The target is a YgjP-like metallopeptidase domain-containing protein from Metamycoplasma equirhinis: MRKIDEVQYYTYDDKEYKVNVIFKDNLHTYFKEINGEFFLYTNIFNYKNESIKNFVLASISKFLSLKPRKEKPLLDINWKENIFFLFGRKTYFTLFEKQIILYDSKSDLIIDKIKCSNAAFISKKLWEYLKTVLKKQFIEFVNHYMHIILEKQFSVSIKISKKKSAWATNYVTKKIITVSQFLIFYNPEYIKYVALHEVTHFIEQNHSSAFWNIVKNFCPNYKNIRKKLNNHIFE

The starting design is a 71-residue minibinder: MNINGYEVTAEIGKVILDSGSPVYYVSFFIYDDDGEVIRDYVFILDNPDLFREELEDFVEEVLENDPDDWY

Backbone model:
């Protein structure tokens, strides 16, 4: 989750633009646009430099001249059509005889049945099922990578969260990994990468070159998977 | 140009401060294999004579270490 340190307003072409300032201890001062919002990443010394205003205005000018890019929304259950993606596979569901019946959309074969006494509980019961299945799969991937990467073994608690700001977070000292429930919609290969990523944090807390060398060794195509996850591409 | 396996296009920009001193910056795009822009950035260029070196360093930094892209 990104913490905004300061908000500033800049006037360009007789219009006012909000700029979110994020102080980082990095070398470069840079500017980016995300979903129509502007972000300035800088350190406190560079921020005080007289050049910042002109740099920000030039950056706003650049991004205003670009054609809008369509941002892909976070995947979710379509309650109107009763469809979603289960591990990247298009899935539809019905309520029949006190059960939610899940069907693979390609084959129409039954995937699973979930006890549900009436329509008022469909959302609750379906999400309980999806969290359980995701948690089981994620635990298996975490245990796999802990076994092959770590010299010392220890217990890790996996918790499913409603968060939308990150796919997972490793609270290394507490030995807790939280996982976004929305990860259930993705190909297991991408879920496996997220598990690798979080297990690697037990060795390297920062996304250093050492971190990425470990990830690359066990997932050579990680750059492609990162791109797909960051763009909400499920398959 | 190709940096770390990605197609990148870039240009140098310049603004003149009230003091008369120039500030150089780089505006660039990173493209995927399908030709779609996946990231675009503007950053302050410290030494315009080292444009390529600074661009390569920054692109590698953001492809591997940008907090917004590390998933």

The binder's fourth strand pairs with the target's Thr29 and Phe31, while its sheet lies against the target helix running from Glu50 to Phe63. The binder's helix meets target His28 and Tyr30, and its tail reaches target Trp167, His197 and Glu198. All structures and outcomes here are computed, so real binding may differ. Each mutant is compared with the template, the best design so far.

## Tyr25Trp

Binder Tyr25, on strand 3, rests against target Phe55 and Ala58. In what direction, if any, would Tyr25Trp move binding?

Downward, the prediction says, so Tyr25 stays. The mutant cannot be placed reliably on the target. Perhaps the larger indole fits poorly between sheet and helix.

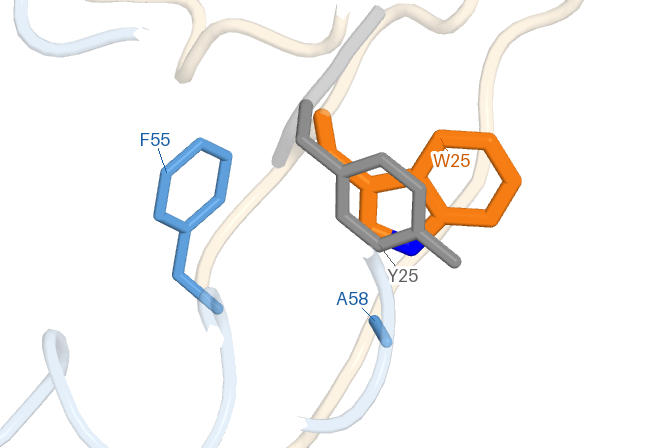
Tyr25Trp is overlaid on the template's pose, with the old side chain gray, the new one orange, and target Phe55 and Ala58 blue. The close-ups each come from a single predicted structure, whose polar contacts are dashed; the discussion ignores those that don't recur across predictions.

## Phe43Glu

On strand 4, binder Phe43 lies against target His28 and Tyr30. Is Phe43Glu good or bad for binding?

Bad, as modelled, and we keep Phe43. No dependable bound arrangement emerges. Glutamate plausibly gives up aromatic packing while bringing a charge into a sheltered spot.

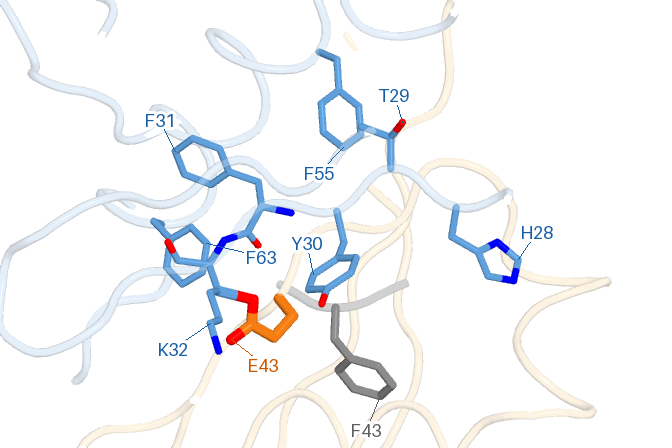
Phe43Glu is shown with target residues including His28, Tyr30 and Lys32.

## Glu61Tyr

Glu61, in the binder's helix, hydrogen-bonds to target His28. Does Glu61Tyr impair binding?

No, it improves predicted binding, and this mutant becomes the template. Tyr61 packs against target His28 and Tyr30 and hydrogen-bonds to Lys24 and Asn26, although binder Phe43 loses touch with His28. Tyrosine seems to suit this patch by offering a ring to its aromatic residues and a hydroxyl to its polar ones.

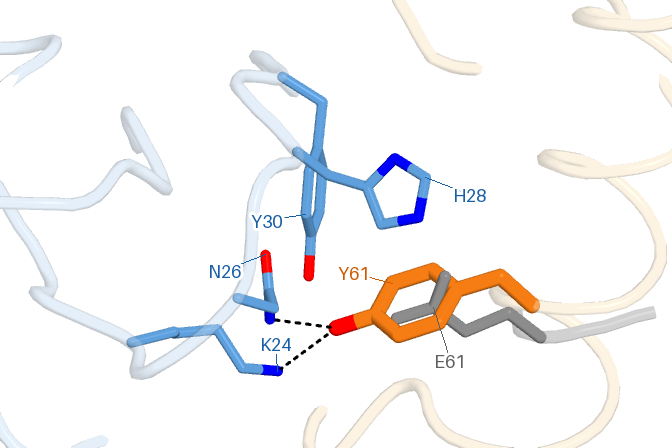
Glu61Tyr appears beside target Lys24, Asn26, His28 and Tyr30.

## Tyr71Trp

The binder's terminal Tyr71 sits among target Trp167, Tyr193, Val194 and His197, hydrogen-bonding to Glu198 and the backbone of Ala168. Does Tyr71Trp compromise recognition of the target?

No, computed recognition is essentially unaffected, and the template stands. Trp71 still meets Trp167, Val194 and His197, trading the old hydrogen bonds for one from its backbone to His197. Another aromatic ring can apparently serve here.

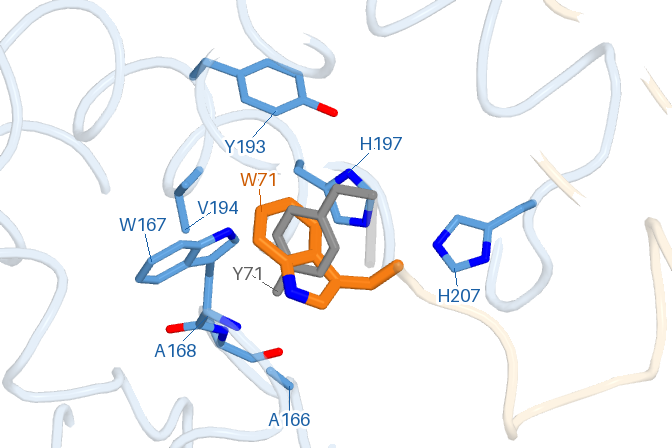
Tyr71Trp is drawn among target residues including Trp167, Val194 and His197.

## Val42Ile

Binder Val42, on strand 4, pairs its backbone with target Phe31 and touches Phe55, Ser59 and Phe63. Would you say Val42Ile pushes affinity up or down?

Neither direction, it seems from the prediction, so valine remains. Isoleucine preserves those contacts and also reaches target Lys62. There appears to be room for one more carbon, but little reward for it.

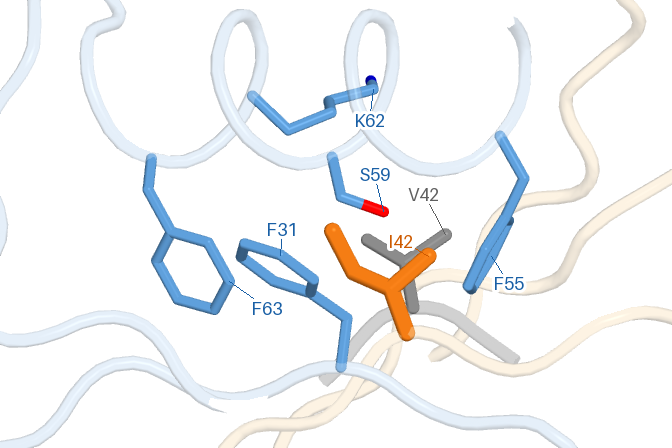
Val42Ile is shown with target Phe31, Phe55, Ser59, Lys62 and Phe63.

## Glu64Gln

In the binder's helix, Glu64 shares a backbone hydrogen bond with target Ser208. Which way, if any, would Glu64Gln move binding?

Predicted binding stays put, and so does the template. Gln64 loses that bond and only grazes target Asn206, while the binder's tail shifts its contacts. The charge at this position probably matters little.

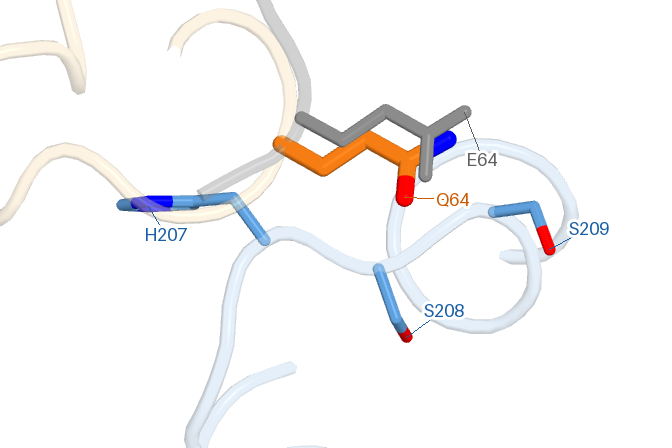
Glu64Gln appears near target His207, Ser208 and Ser209.

## Val42Phe

Return to binder Val42, facing target Phe55, Ser59 and Phe63. Good or bad for binding: Val42Phe?

Bad, by the calculation, and the mutation is dropped. The mutant's position on the target is uncertain. A space that accepts isoleucine may be too tight for a rigid ring, especially with the backbone tied to the target's strand.

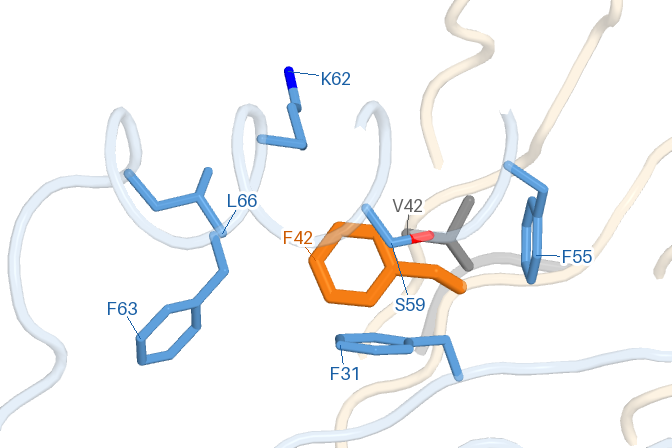
Val42Phe is drawn with target residues including Phe31, Phe55 and Phe63.

## Val42Trp

The template still has Val42 between the target's Phe31 and its helix. Does Val42Trp impair binding?

Yes, predicted binding is severely impaired, so valine stays. No trustworthy complex is available to inspect, but the trend through isoleucine, phenylalanine and tryptophan suggests a size limit.

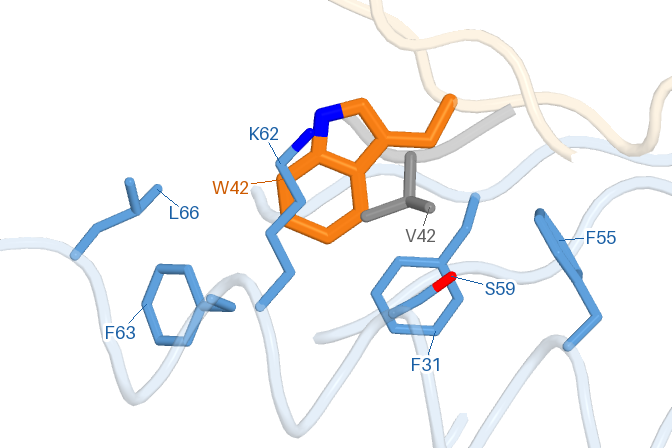
Val42Trp is shown among target residues including Phe55, Ser59 and Phe63.

## Val23Leu

Binder Val23, on strand 3, touches only target Ser51. Does Val23Leu compromise recognition?

No, modelled recognition improves greatly, and Leu23 joins Tyr61 in the template. Leucine keeps the Ser51 contact and extends to target Asn54 and Phe55. Its longer nonpolar side chain likely fills space along the helix that valine cannot reach.

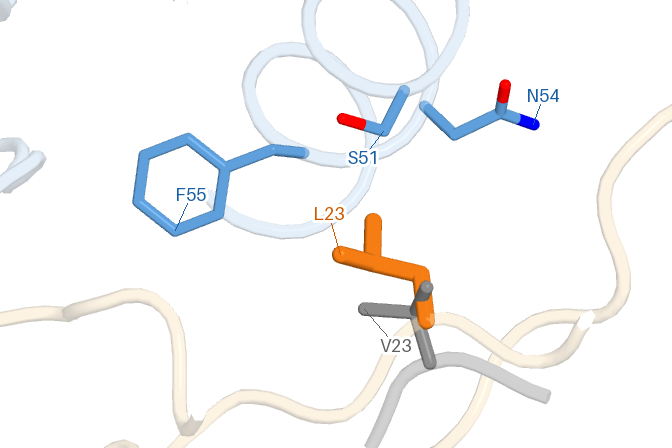
Val23Leu appears against target Ser51, Asn54 and Phe55.

## Phe28Val

Further along strand 3, binder Phe28 makes no lasting contact with the target. What is your opinion: does Phe28Val push affinity up or down?

Up, and by a large predicted margin, so the template takes Val28. The valine itself merely brushes target Lys62. Elsewhere, binder Asp40 gains a salt bridge to Lys62, and binder Phe29 leaves target Leu66. The smaller residue may let the sheet settle differently, but its own contacts do not explain the gain.

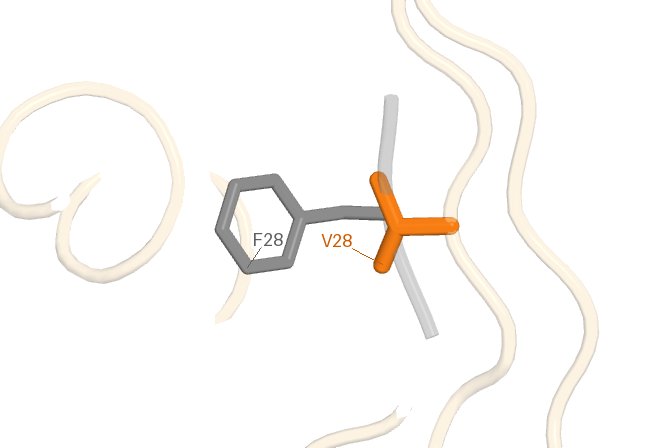
Phe28Val is shown with no target residue near enough to draw.

## Val37Tyr

Val37, in a binder loop, has only glancing contact with target Arg69. In what direction, if any, would Val37Tyr move binding?

Downward, as computed, and we retain Val37. Tyrosine only skims target Lys70 and Asn230. Binder Ser27 and Asp40 lose their bonds to target Lys62, which pairs with binder Glu11 instead. Other contacts shift too, and the rearrangement may cost more than it returns.

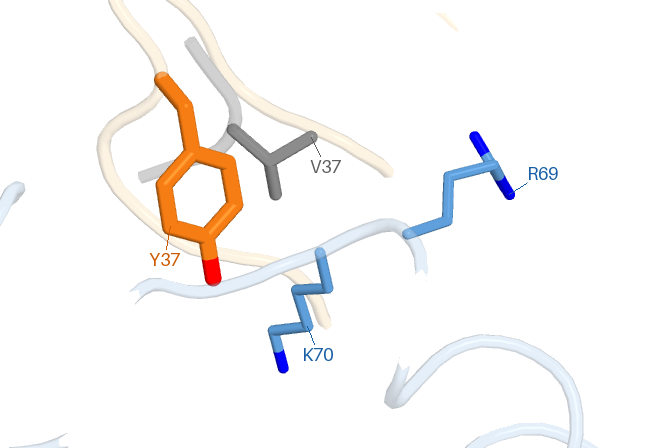
Val37Tyr is drawn near target Arg69 and Lys70.

## Phe43His

Binder Phe43 now leans on target Tyr30 alone. Is Phe43His good or bad for binding?

Bad, in the prediction, so phenylalanine is kept. Histidine holds on to Tyr30 and even adds a hydrogen bond to target His28, though binder Val15 parts from target Asn54. Taken with the glutamate mutant, this suggests that a nonpolar ring is worth more here than a polar interaction.

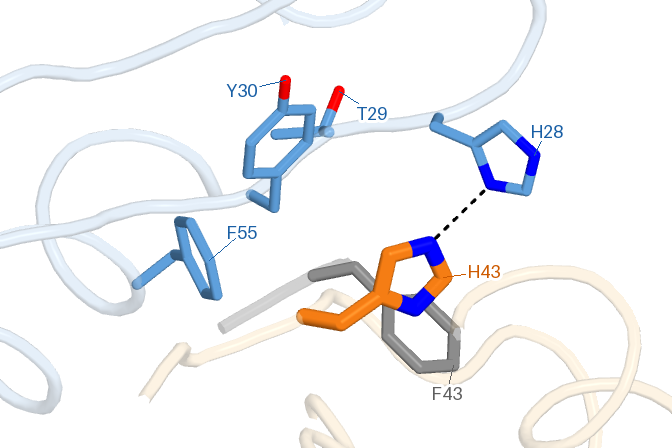
Phe43His appears with target His28, Thr29, Tyr30 and Phe55.

## Tyr71Phe

Binder Tyr71 nestles between the target's Trp167 and the helix bearing His197, still hydrogen-bonded to Ala168 and Glu198. Does Tyr71Phe, which removes the hydroxyl, impair binding?

No, binding is expected to remain intact, and the template is unchanged. Phe71 packs only against Trp167, with a backbone hydrogen bond to target Asn230. Since tryptophan is also tolerated, tyrosine's extensive network probably contributes less than it appears to.

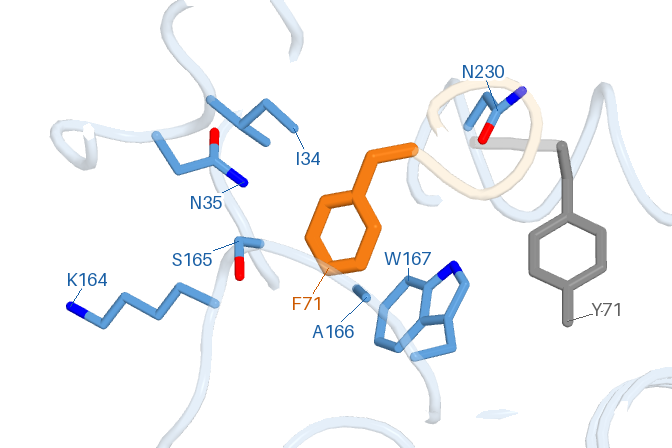
Tyr71Phe is shown with the template overlaid on the mutant's pose, near target residues including Trp167 and Asn230.

## Trp70Asp

Next door in the binder's tail, Trp70 rests on target Asn230. Does Trp70Asp compromise recognition?

No, predicted recognition is about the same, and Trp70 remains. Aspartate lightly touches target Trp167, Arg226 and Asn230, while binder Asp69 gains a salt bridge to target Lys32. Either the indole adds little, or the tail adjusts to compensate.

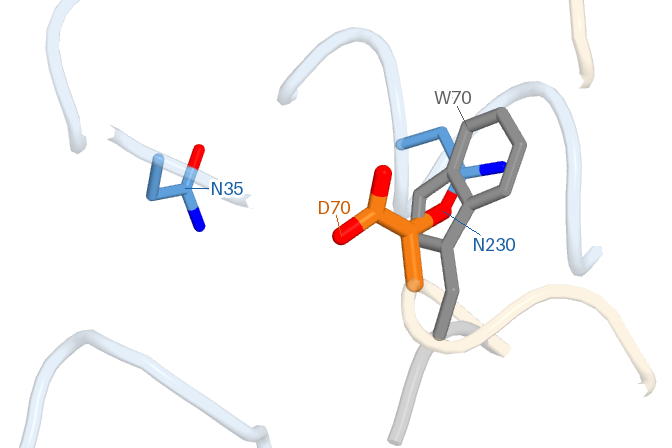
Trp70Asp is drawn with target Asn35 and Asn230.

## Asp33Gln

Asp33, in a binder loop, forms a salt bridge with target Lys223. Do you think Asp33Gln pushes affinity up or down?

Neither, the prediction suggests, and the mutation is not kept. Glutamine gives up the bridge and scarcely reaches Lys223. Water may compete well enough with this charge pair to make it dispensable.

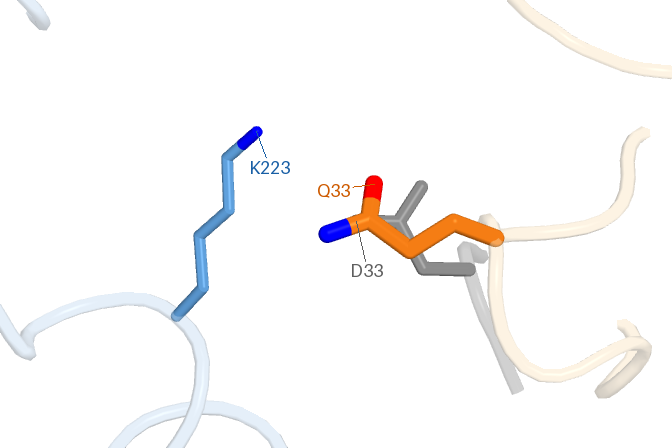
Asp33Gln appears beside target Lys223.

## What this target wants

The best design carries Val23Leu, Phe28Val and Glu61Tyr. Its interface is modelled with confidence, and it is predicted to bind far better than the start.

Its sequence is: MNINGYEVTAEIGKVILDSGSPLYYVSVFIYDDDGEVIRDYVFILDNPDLFREELEDFVEYVLENDPDDWY

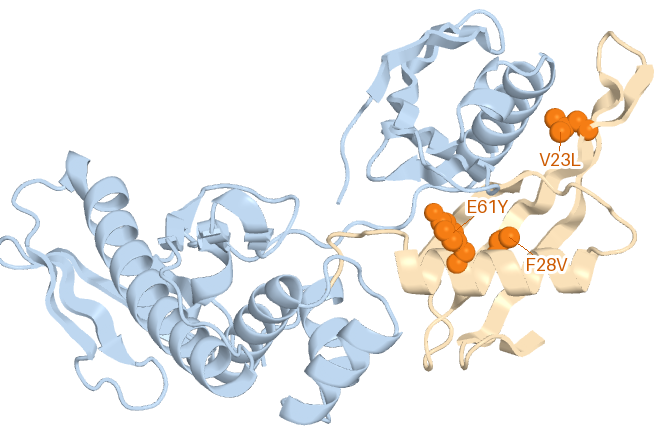
The whole final complex shows the target in pale blue, the binder in pale orange, and side chains changed from the start as orange spheres.

The predictions favor a binder that pairs strand 4 with target Thr29 and Phe31 and fits closely on either side. Toward the target helix around Phe55, they favor leucine at binder position 23, tyrosine over tryptophan at 25, and compact valine or isoleucine at 42. Toward target His28 and Tyr30, they favor phenylalanine at 43 and tyrosine at 61. Valine is preferred to phenylalanine at 28, possibly for an indirect effect on the contacts around target Lys62.

The predictions argue against aromatic bulk at binder position 42, polar or charged replacements at 43, and tyrosine at 37. They are largely indifferent to the changes tried at 33, 64, 70 and 71, though only aromatic residues are compared at 71.